Designing a minibinder against an OHCU decarboxylase

The site on 2-oxo-4-hydroxy-4-carboxy-5-ureidoimidazoline (OHCU) decarboxylase from Granulicella sp. WH15 posed a problem of mixed chemistry. Its largely helical surface interspersed prolines and alanines with glutamates and histidines, so a binder had to cover nonpolar patches while accommodating polar neighbors. All structures and outcomes described here were computed rather than measured, and real binding may differ.

Target sequence: MRYPHNTVQTESNPSVLARWNSLPPAEAAESILPCCGSHAWAEALTTHRPIPDPVQLLHLSDQIWQSLPPEAWQQAFDSHPRLGERHAKAATATSLTWSSQEQSKAEPTEALRAANARYEARYGRIFLLCANGRTAPEILSALESRIHNDPETEWRESGEQQRQITQLRLKRWLGGT

Starting 78-residue minibinder: QRPSSYWSERQYRQMYKIYQRLRAAFYRQYKEYARLLRKARGSGNSEERARLIQSFKKWFRFMKRVMREFARAIKRRQ

Structure prediction before any mutation:
Amino acid sequence: MRYPHNTVQTESNPSVLARWNSLPPAEAAESILPCCGSHAWAEALTTHRPIPDPVQLLHLSDQIWQSLPPEAWQQAFDSHPRLGERHAKAATATSLTWSSQEQSKAEPTEALRAANARYEARYGRIFLLCANGRTAPEILSALESRIHNDPETEWRESGEQQRQITQLRLKRWLGGT
Amino acid sequence: QRPSSYWSERQYRQMYKIYQRLRAAFYRQYKEYARLLRKARGSGNSEERARLIQSFKKWFRFMKRVMREFARAIKRRQ
Repeated sequence: MRYPHNTVQTESNPSVLARWNSLPPAEAAESILPCCGSHAWAEALTTHRPIPDPVQLLHLSDQIWQSLPPEAWQQAFDSHPRLGERHAKAATATSLTWSSQEQSKAEPTEALRAANARYEARYGRIFLLCANGRTAPEILSALESRIHNDPETEWRESGEQQRQITQLRLKRWLGGT
Repeated sequence: QRPSSYWSERQYRQMYKIYQRLRAAFYRQYKEYARLLRKARGSGNSEERARLIQSFKKWFRFMKRVMREFARAIKRRQ
């Protein structure tokens, strides 16, 4: 389907998606990996190429995410820094940059550090929240509410937060940033 | 620490479809690396050959792990 608007077509650069569709498979998986931090997700998404448009890419991402083995979810969780911190266990440079942009700029508090430790002791993974500019007190409040969830509920909630983070990152990635 | 859960029938079918795609992609990509390595050897381009070998080793390690994770999860469903 041709684009519908009246703007004059000038010399076009291939879109990020079009360039990604053309990459060798290993390079394609590696280049999109920072959006999620799961090799299973990146490899599975790459097998669906060529993906014709951003709407389909975003949809496929959600479908794949919901059908990954638990190790793949854990790998994605481990790729994030703790909220309020800058270090992550398995981060790429690109993913750390995006994590910085996604987090509140407030300095970590002793309360938040202690809460993160409690959450990790209970669930065996870091606390994930698509924070998008929340303050440290807001993050702490969310953590204190969620830390009482049964493990299966909290696993699904962590997966939902990761799904939202992946969507945000894919939209950013599609825009070339 | 991770809670056990049953996948829905739809999720199981989708997981198995993804696994099948990964297996097919593995065979295709393995053959493509073999082809590219032969081409680089024939042209005498040792730098490209070395790069291809490193890319192959990295990809093979990740893909093998990913496929093993899927196979294990599918087996646990049964």

Below, target residues have three-letter names (Pro69), while binder residues are spelled out (methionine 15). Each step was made from, and compared with, the reference, meaning the best design up to that point.

Step 1 changed glutamine 1 to arginine, phenylalanine 62 to glutamine and glutamate 69 to arginine. The first had no stable partner, the second lay against His39, and the third against Pro69 and Glu71. With these edits, the modelled complex seemed about as tightly bound. Arginine 1 grazed Glu152, arginine 69 kept the same neighbors, and glutamine 62 added a hydrogen bond to His39, perhaps compensating for the lost ring.

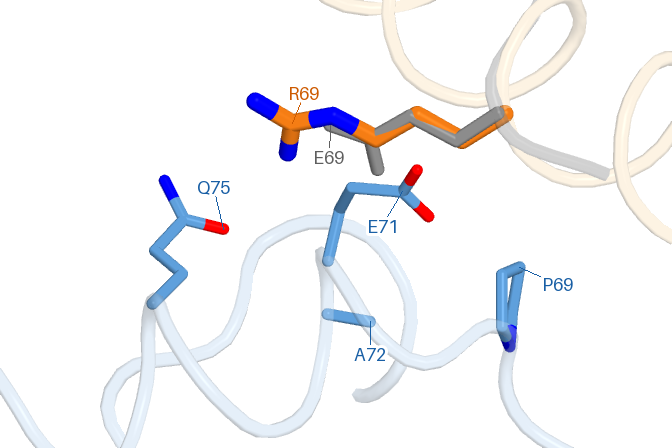
Glutamate 69 to arginine near Pro69 and Glu71, with the old side chain gray, the new one orange and target residues blue. Here and below, any dashes link polar atoms that lie close in one sampled model; only those that persist from model to model count as bonds in the text.

Step 2 changed serine 4 to aspartate, glutamine 14 to glycine and serine 55 to aspartate. Serine 4 had no lasting contact, glutamine 14 rested on Ser67, and serine 55 brushed Ala26. Together the edits were predicted to favor binding, and this design became the reference. The new residues only grazed Pro70, Ser67 and Ala26, respectively. Elsewhere, tyrosine 6 gained packing with Pro151, tryptophan 7 with Trp73 and methionine 15 with Pro69, while arginine 72 lost its salt bridge to Glu71. Removing the side chain at 14 may have let the binder settle closer, though no edit was tested alone.

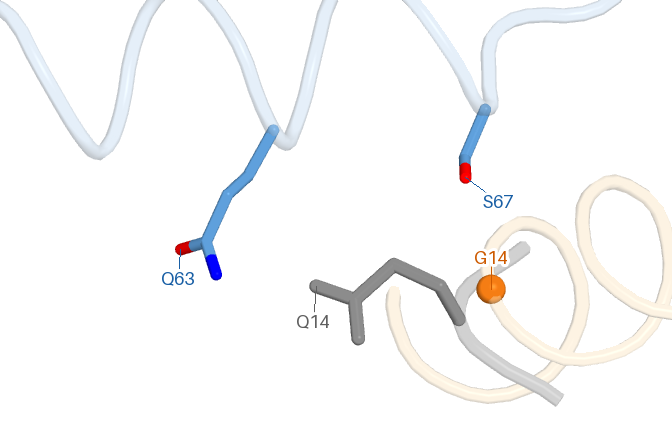
Glutamine 14 to glycine beside Gln63 and Ser67.

Step 3 changed phenylalanine 62 to tyrosine, arginine 65 to glutamate and glutamate 69 to arginine, all in the third helix. Position 62 had touched His39, 65 nothing consistently, and 69 Pro69 and Glu71. The edits sharply lowered predicted affinity. The binder shifted, putting tyrosine 62 on Pro25 and Ala26 and arginine 69 in a salt bridge with Glu43. Since step 1 had tolerated arginine 69, the other edits seemed likelier causes.

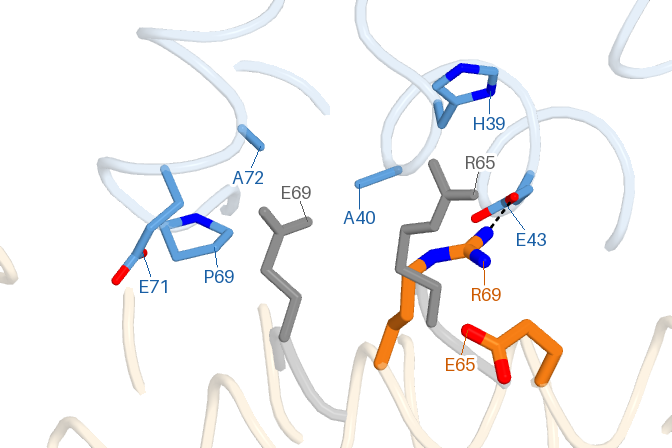
Glutamate 69 to arginine and arginine 65 to glutamate, with His39, Glu43, Pro69 and Glu71.

Step 4 changed arginine 21 to lysine and leucine 22 to isoleucine in the second helix. The arginine had lain across Thr47 and His48, and the leucine against Glu43. In the prediction, this pair seemed to hurt binding. Lysine reached only His48, and isoleucine met Ala44 instead. Arginine's broad, flat end and leucine's shape may have covered this target helix better.

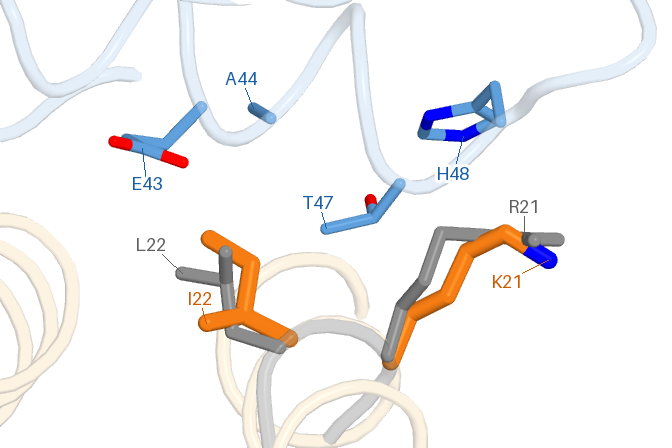
Arginine 21 to lysine and leucine 22 to isoleucine, with Glu43, Ala44, Thr47 and His48.

Step 5 changed glutamine 29 to tyrosine and tryptophan 59 to tyrosine. The glutamine had rested on Pro25, while the tryptophan skimmed Pro25 and Ala26. The computed interaction was essentially unaffected. Both tyrosines lay against Pro25, suggesting that this edge accepted several large side chains.

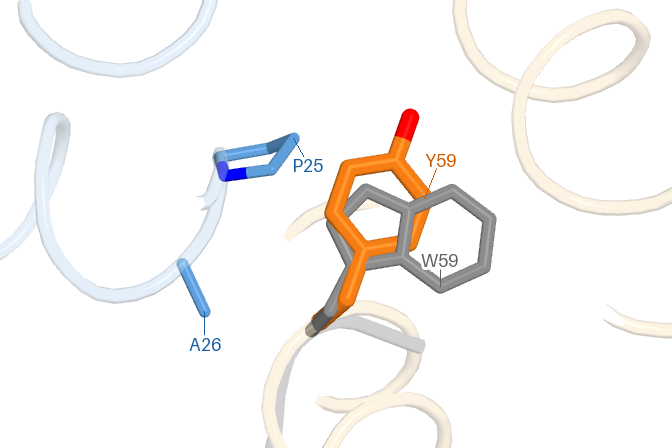
Tryptophan 59 to tyrosine beside Pro25 and Ala26.

Step 6 changed aspartate 4 to isoleucine and methionine 15 to isoleucine. The aspartate had brushed Pro70, and the methionine had covered Pro69. The complex was predicted to be far more loosely bound. No reliable arrangement emerged, so contacts could not explain the loss. Branched isoleucine may have fitted poorly where flexible methionine had been.

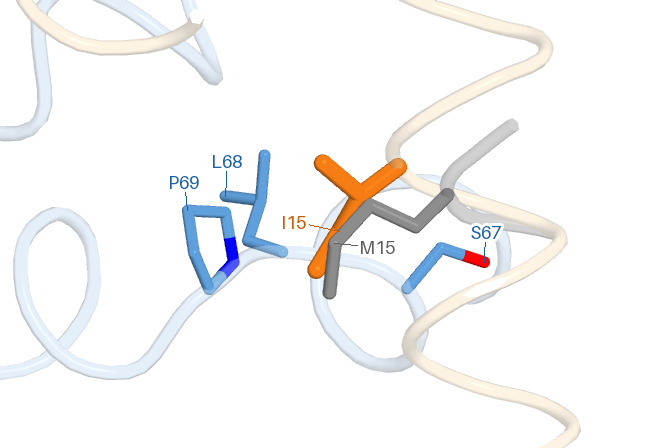
Methionine 15 to isoleucine, with Ser67, Leu68 and Pro69.

Step 7 changed tyrosine 6 to phenylalanine and isoleucine 18 to phenylalanine. The tyrosine had nestled against Pro151, Glu152 and Trp155, its backbone hydrogen-bonded to Arg156, and the isoleucine against Ile64 and Ser67. These edits disfavored binding in the model. Phenylalanine 6 kept the packing without the hydrogen bond. Phenylalanine 18 additionally reached Ala44 and His48, but arginine 21 lost its packing on Thr47 and His48, and glutamine 11 its hydrogen bond to the Gln66 backbone. The ring at 18 may have crowded out useful neighbors.

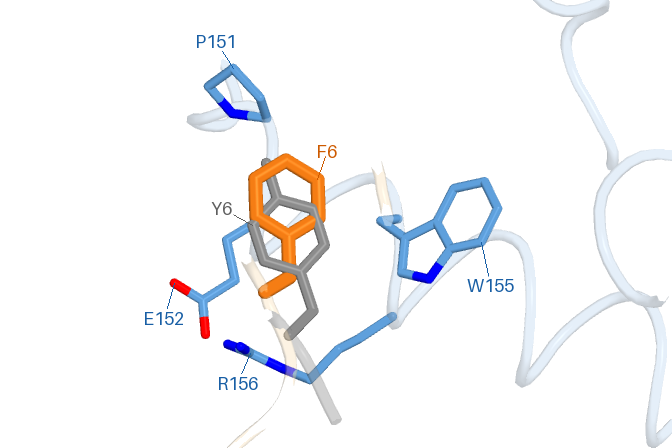
Tyrosine 6 to phenylalanine among Pro151, Glu152, Trp155 and Arg156.

Step 8 paired tyrosine 6 to phenylalanine, at the Trp155 patch, with methionine 15 to serine, at Pro69. The combination appeared to hurt modelled binding. The binder shifted, the Arg156 bond disappeared again, and serine 15 hydrogen-bonded to the Ser67 backbone. Those polar bonds perhaps failed to replace nonpolar cover of Pro69, although the shared edit at 6 could also have been responsible.

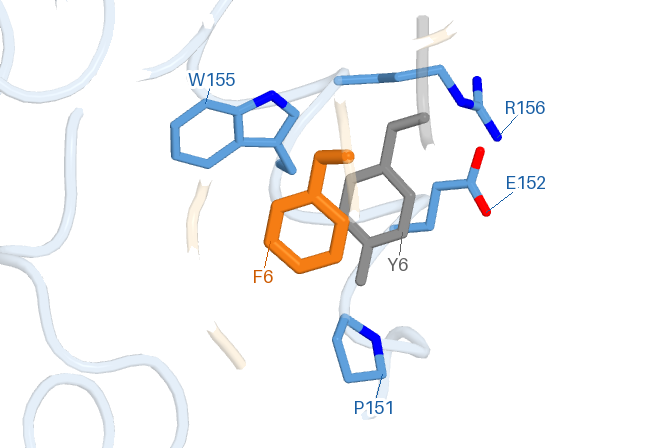
Tyrosine 6 to phenylalanine, with Pro151, Glu152, Trp155 and Arg156.

Step 9 changed isoleucine 18 to tryptophan and alanine 73 to tyrosine. The isoleucine had touched Ile64 and Ser67, and the alanine Pro69. The predicted interaction suffered greatly. Tryptophan added Ala44 and His48, and tyrosine added Pro70, yet glutamine 11 and arginine 21 lost the same contacts as in step 7. This strengthened the inference that position 18 had little room for a ring.

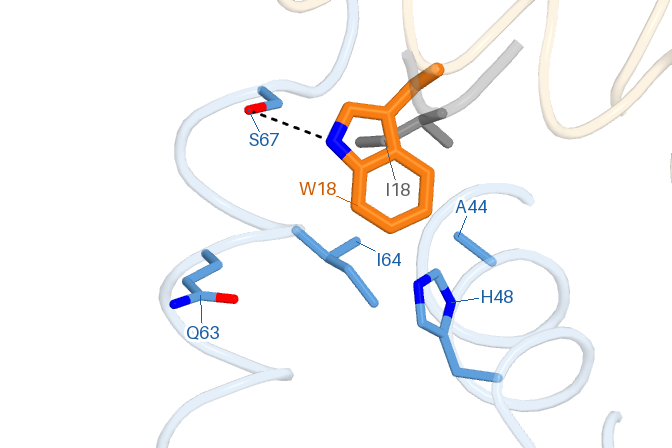
Isoleucine 18 to tryptophan among Ala44, His48, Ile64 and Ser67.

Step 10 changed arginine 2 to histidine, leucine 22 to lysine and valine 66 to methionine. Arginine had contacted Pro70, leucine Glu43, and valine His39, Ala40 and Glu43. The edits cut expected affinity severely. The binder sat differently altogether, with histidine 2 disengaged, methionine 66 on Pro70 and Trp155, and lysine 22 hydrogen-bonded to Gln74 and the Gly124 backbone, near the like-charged Arg125. Added charge or length may have spoiled the fit around Glu43.

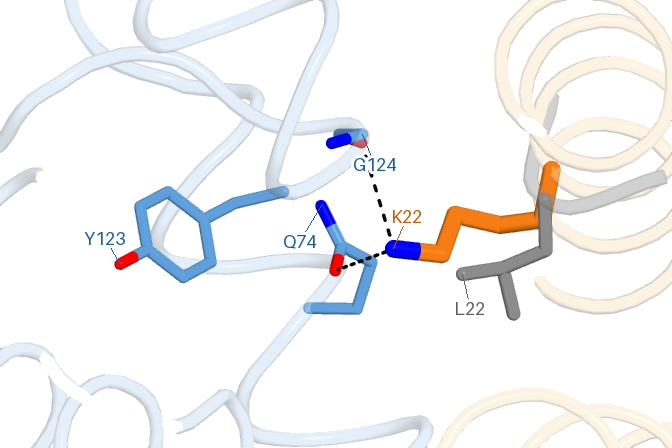
Leucine 22 to lysine near Gln74, Tyr123 and Gly124, with the old binder laid onto the new pose.

Step 11 changed arginine 2 to lysine and isoleucine 18 to glutamine. The former had leaned on Pro70, the latter on Ile64 and Ser67. The computed complex seemed much more loosely bound. The binder could not be placed with confidence, leaving the cause uncertain, but a polar amide would plausibly have suited Ile64 poorly.

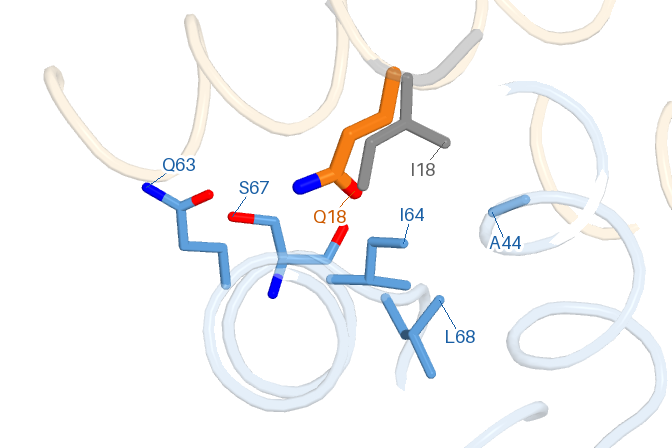
Isoleucine 18 to glutamine near Ile64, Ser67 and Leu68, with the variant laid onto the reference pose.

Step 12 changed tyrosine 6 to phenylalanine, glutamine 11 to serine and glycine 14 to proline. These had met the Trp155 patch, the Gln66 backbone and, lightly, Ser67. The edits were predicted to disfavor binding strongly. There was no dependable pose to inspect. Serine may have been too short to reach Gln66, and proline may have distorted the second helix.

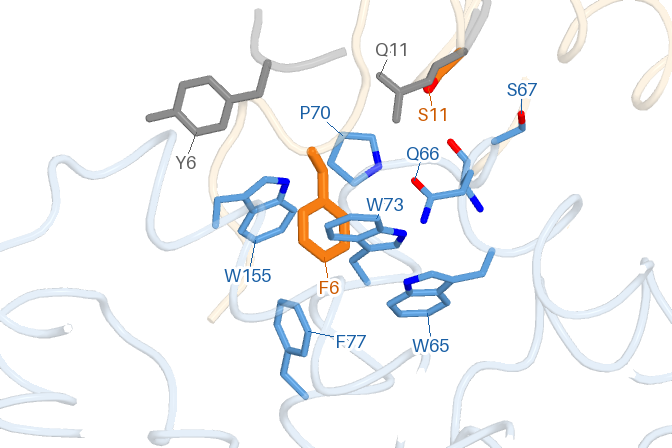
Tyrosine 6 to phenylalanine and glutamine 11 to serine near Gln66, Trp73 and Trp155, overlaid on the reference pose.

Step 13 changed arginine 21 to lysine and phenylalanine 70 to methionine. The arginine had spanned Thr47 and His48, and the ring Leu68 and Pro69. This lowered modelled affinity by a wide margin. Lysine retained only His48 and methionine only Pro69, while tryptophan 7 lost Trp73 and gained Pro69. Both replacements probably covered too little surface.

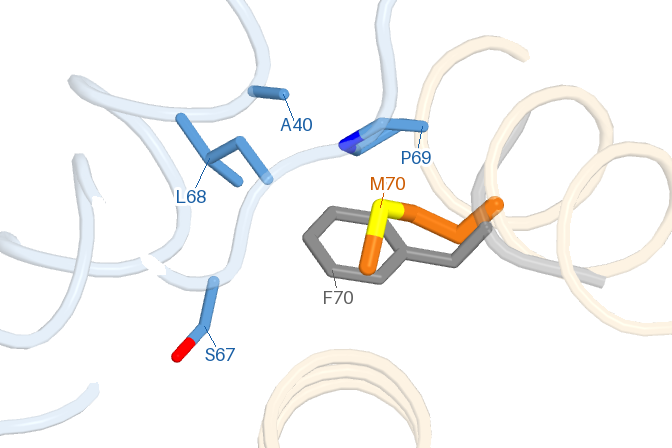
Phenylalanine 70 to methionine beside Leu68 and Pro69.

Step 14 changed alanine 25 to proline and phenylalanine 62 to valine, where the old residues had touched Thr47 and His39, respectively. The pair seemed to matter little for predicted binding. Proline only skimmed Thr47, while valine stayed on His39, again suggesting that position 62 did not need a ring.

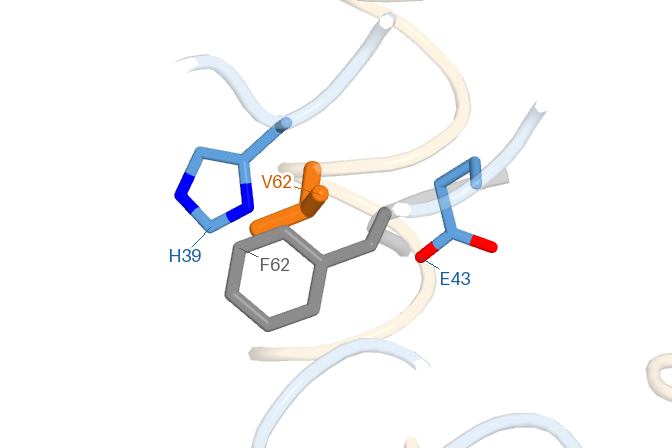
Phenylalanine 62 to valine beside His39 and Glu43.

Step 15 changed methionine 63 to glutamine and phenylalanine 70 to leucine. The methionine had lain against Glu43, and the phenylalanine across Leu68 and Pro69. The modelled interaction suffered badly. Glutamine hydrogen-bonded to Glu43, but leucine missed Leu68, tyrosine 6 left Pro151, and tryptophan 7 left Trp73. The parallel with step 13 suggested that the ring at 70 mattered, though neither step isolated it.

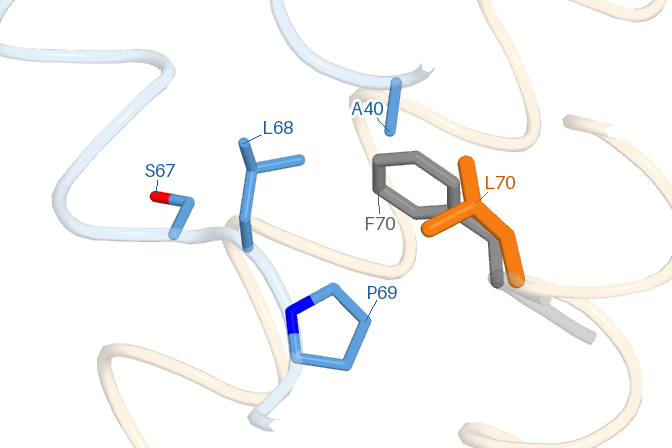
Phenylalanine 70 to leucine beside Leu68 and Pro69.

Step 16 changed arginine 2 to lysine and tryptophan 59 to leucine. The arginine had touched Pro70, and the tryptophan had grazed Pro25 and Ala26. The predicted complex seemed far looser. No trustworthy placement remained to explain why. Every variant lacking arginine 2 had fared badly, but each carried other edits, and tryptophan 59 might have supported the binder's own fold.

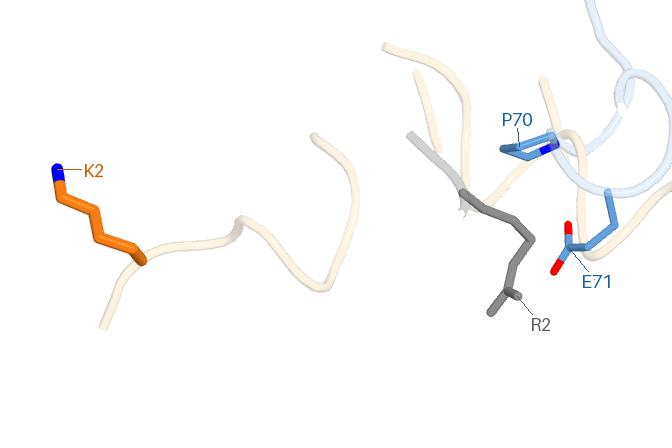
Arginine 2 to lysine near Pro70 and Glu71, overlaid on the reference pose.

Step 17 changed proline 3 to lysine and lysine 58 to arginine. Proline 3 had rested on Trp155, while lysine 58 touched Ala26 and formed a salt bridge with Glu30. The edits favored binding in the model and were carried forward. Arginine 58 kept both contacts, and lysine 3 reached Pro70 as well as Trp155. Its long hydrocarbon stem may have suited the two rings, though either edit could have contributed.

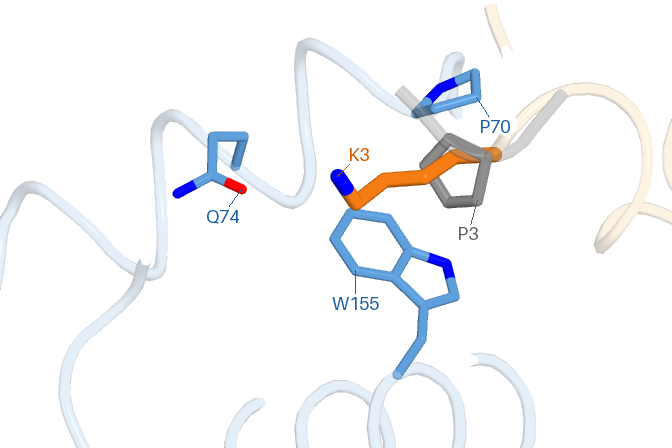
Proline 3 to lysine with Pro70, Gln74 and Trp155.

The best design combined the edits of steps 2 and 17. It was predicted to bind far better than the start, with a confidently modelled interface.

Final sequence: QRKDSYWSERQYRGMYKIYQRLRAAFYRQYKEYARLLRKARGSGNSEERARLIQDFKRWFRFMKRVMREFARAIKRRQ

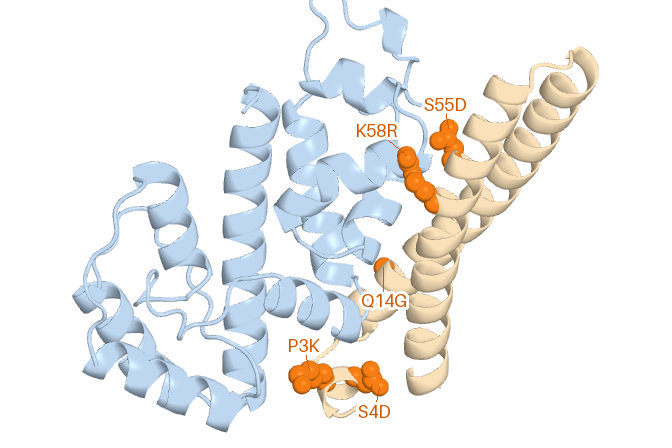
The final complex, with the target pale blue, the binder pale orange and side chains that differ from the start as orange spheres.

The predictions favored closely fitted nonpolar side chains over the target stretch from Ile64 to Pro69: flexible methionine 15, medium-sized isoleucine 18, aromatic phenylalanine 70 and small alanine 73. Leucine 22, methionine 63 and valine 66 surrounded Glu43, arginine 21 spanned Thr47 and His48, and glutamine 11 reached the Gln66 backbone. Long, basic side chains at 2 and 3, with tyrosine 6 and tryptophan 7, covered the region around Pro70 and Trp155, while arginines 58 and 76 paired with Glu30 and Glu71. Positions 25, 29 and 62 tolerated some variation.

Because edits always came in groups, preferences at single positions remained inferences. With that caution, the predictions favored keeping glycine 14 and avoiding rings or polar groups at 18, smaller side chains at 70, and seemingly mild swaps such as lysine at 2 or 21 and phenylalanine at 6. They generally favored preserving the existing packing over trading it for a new hydrogen bond or salt bridge.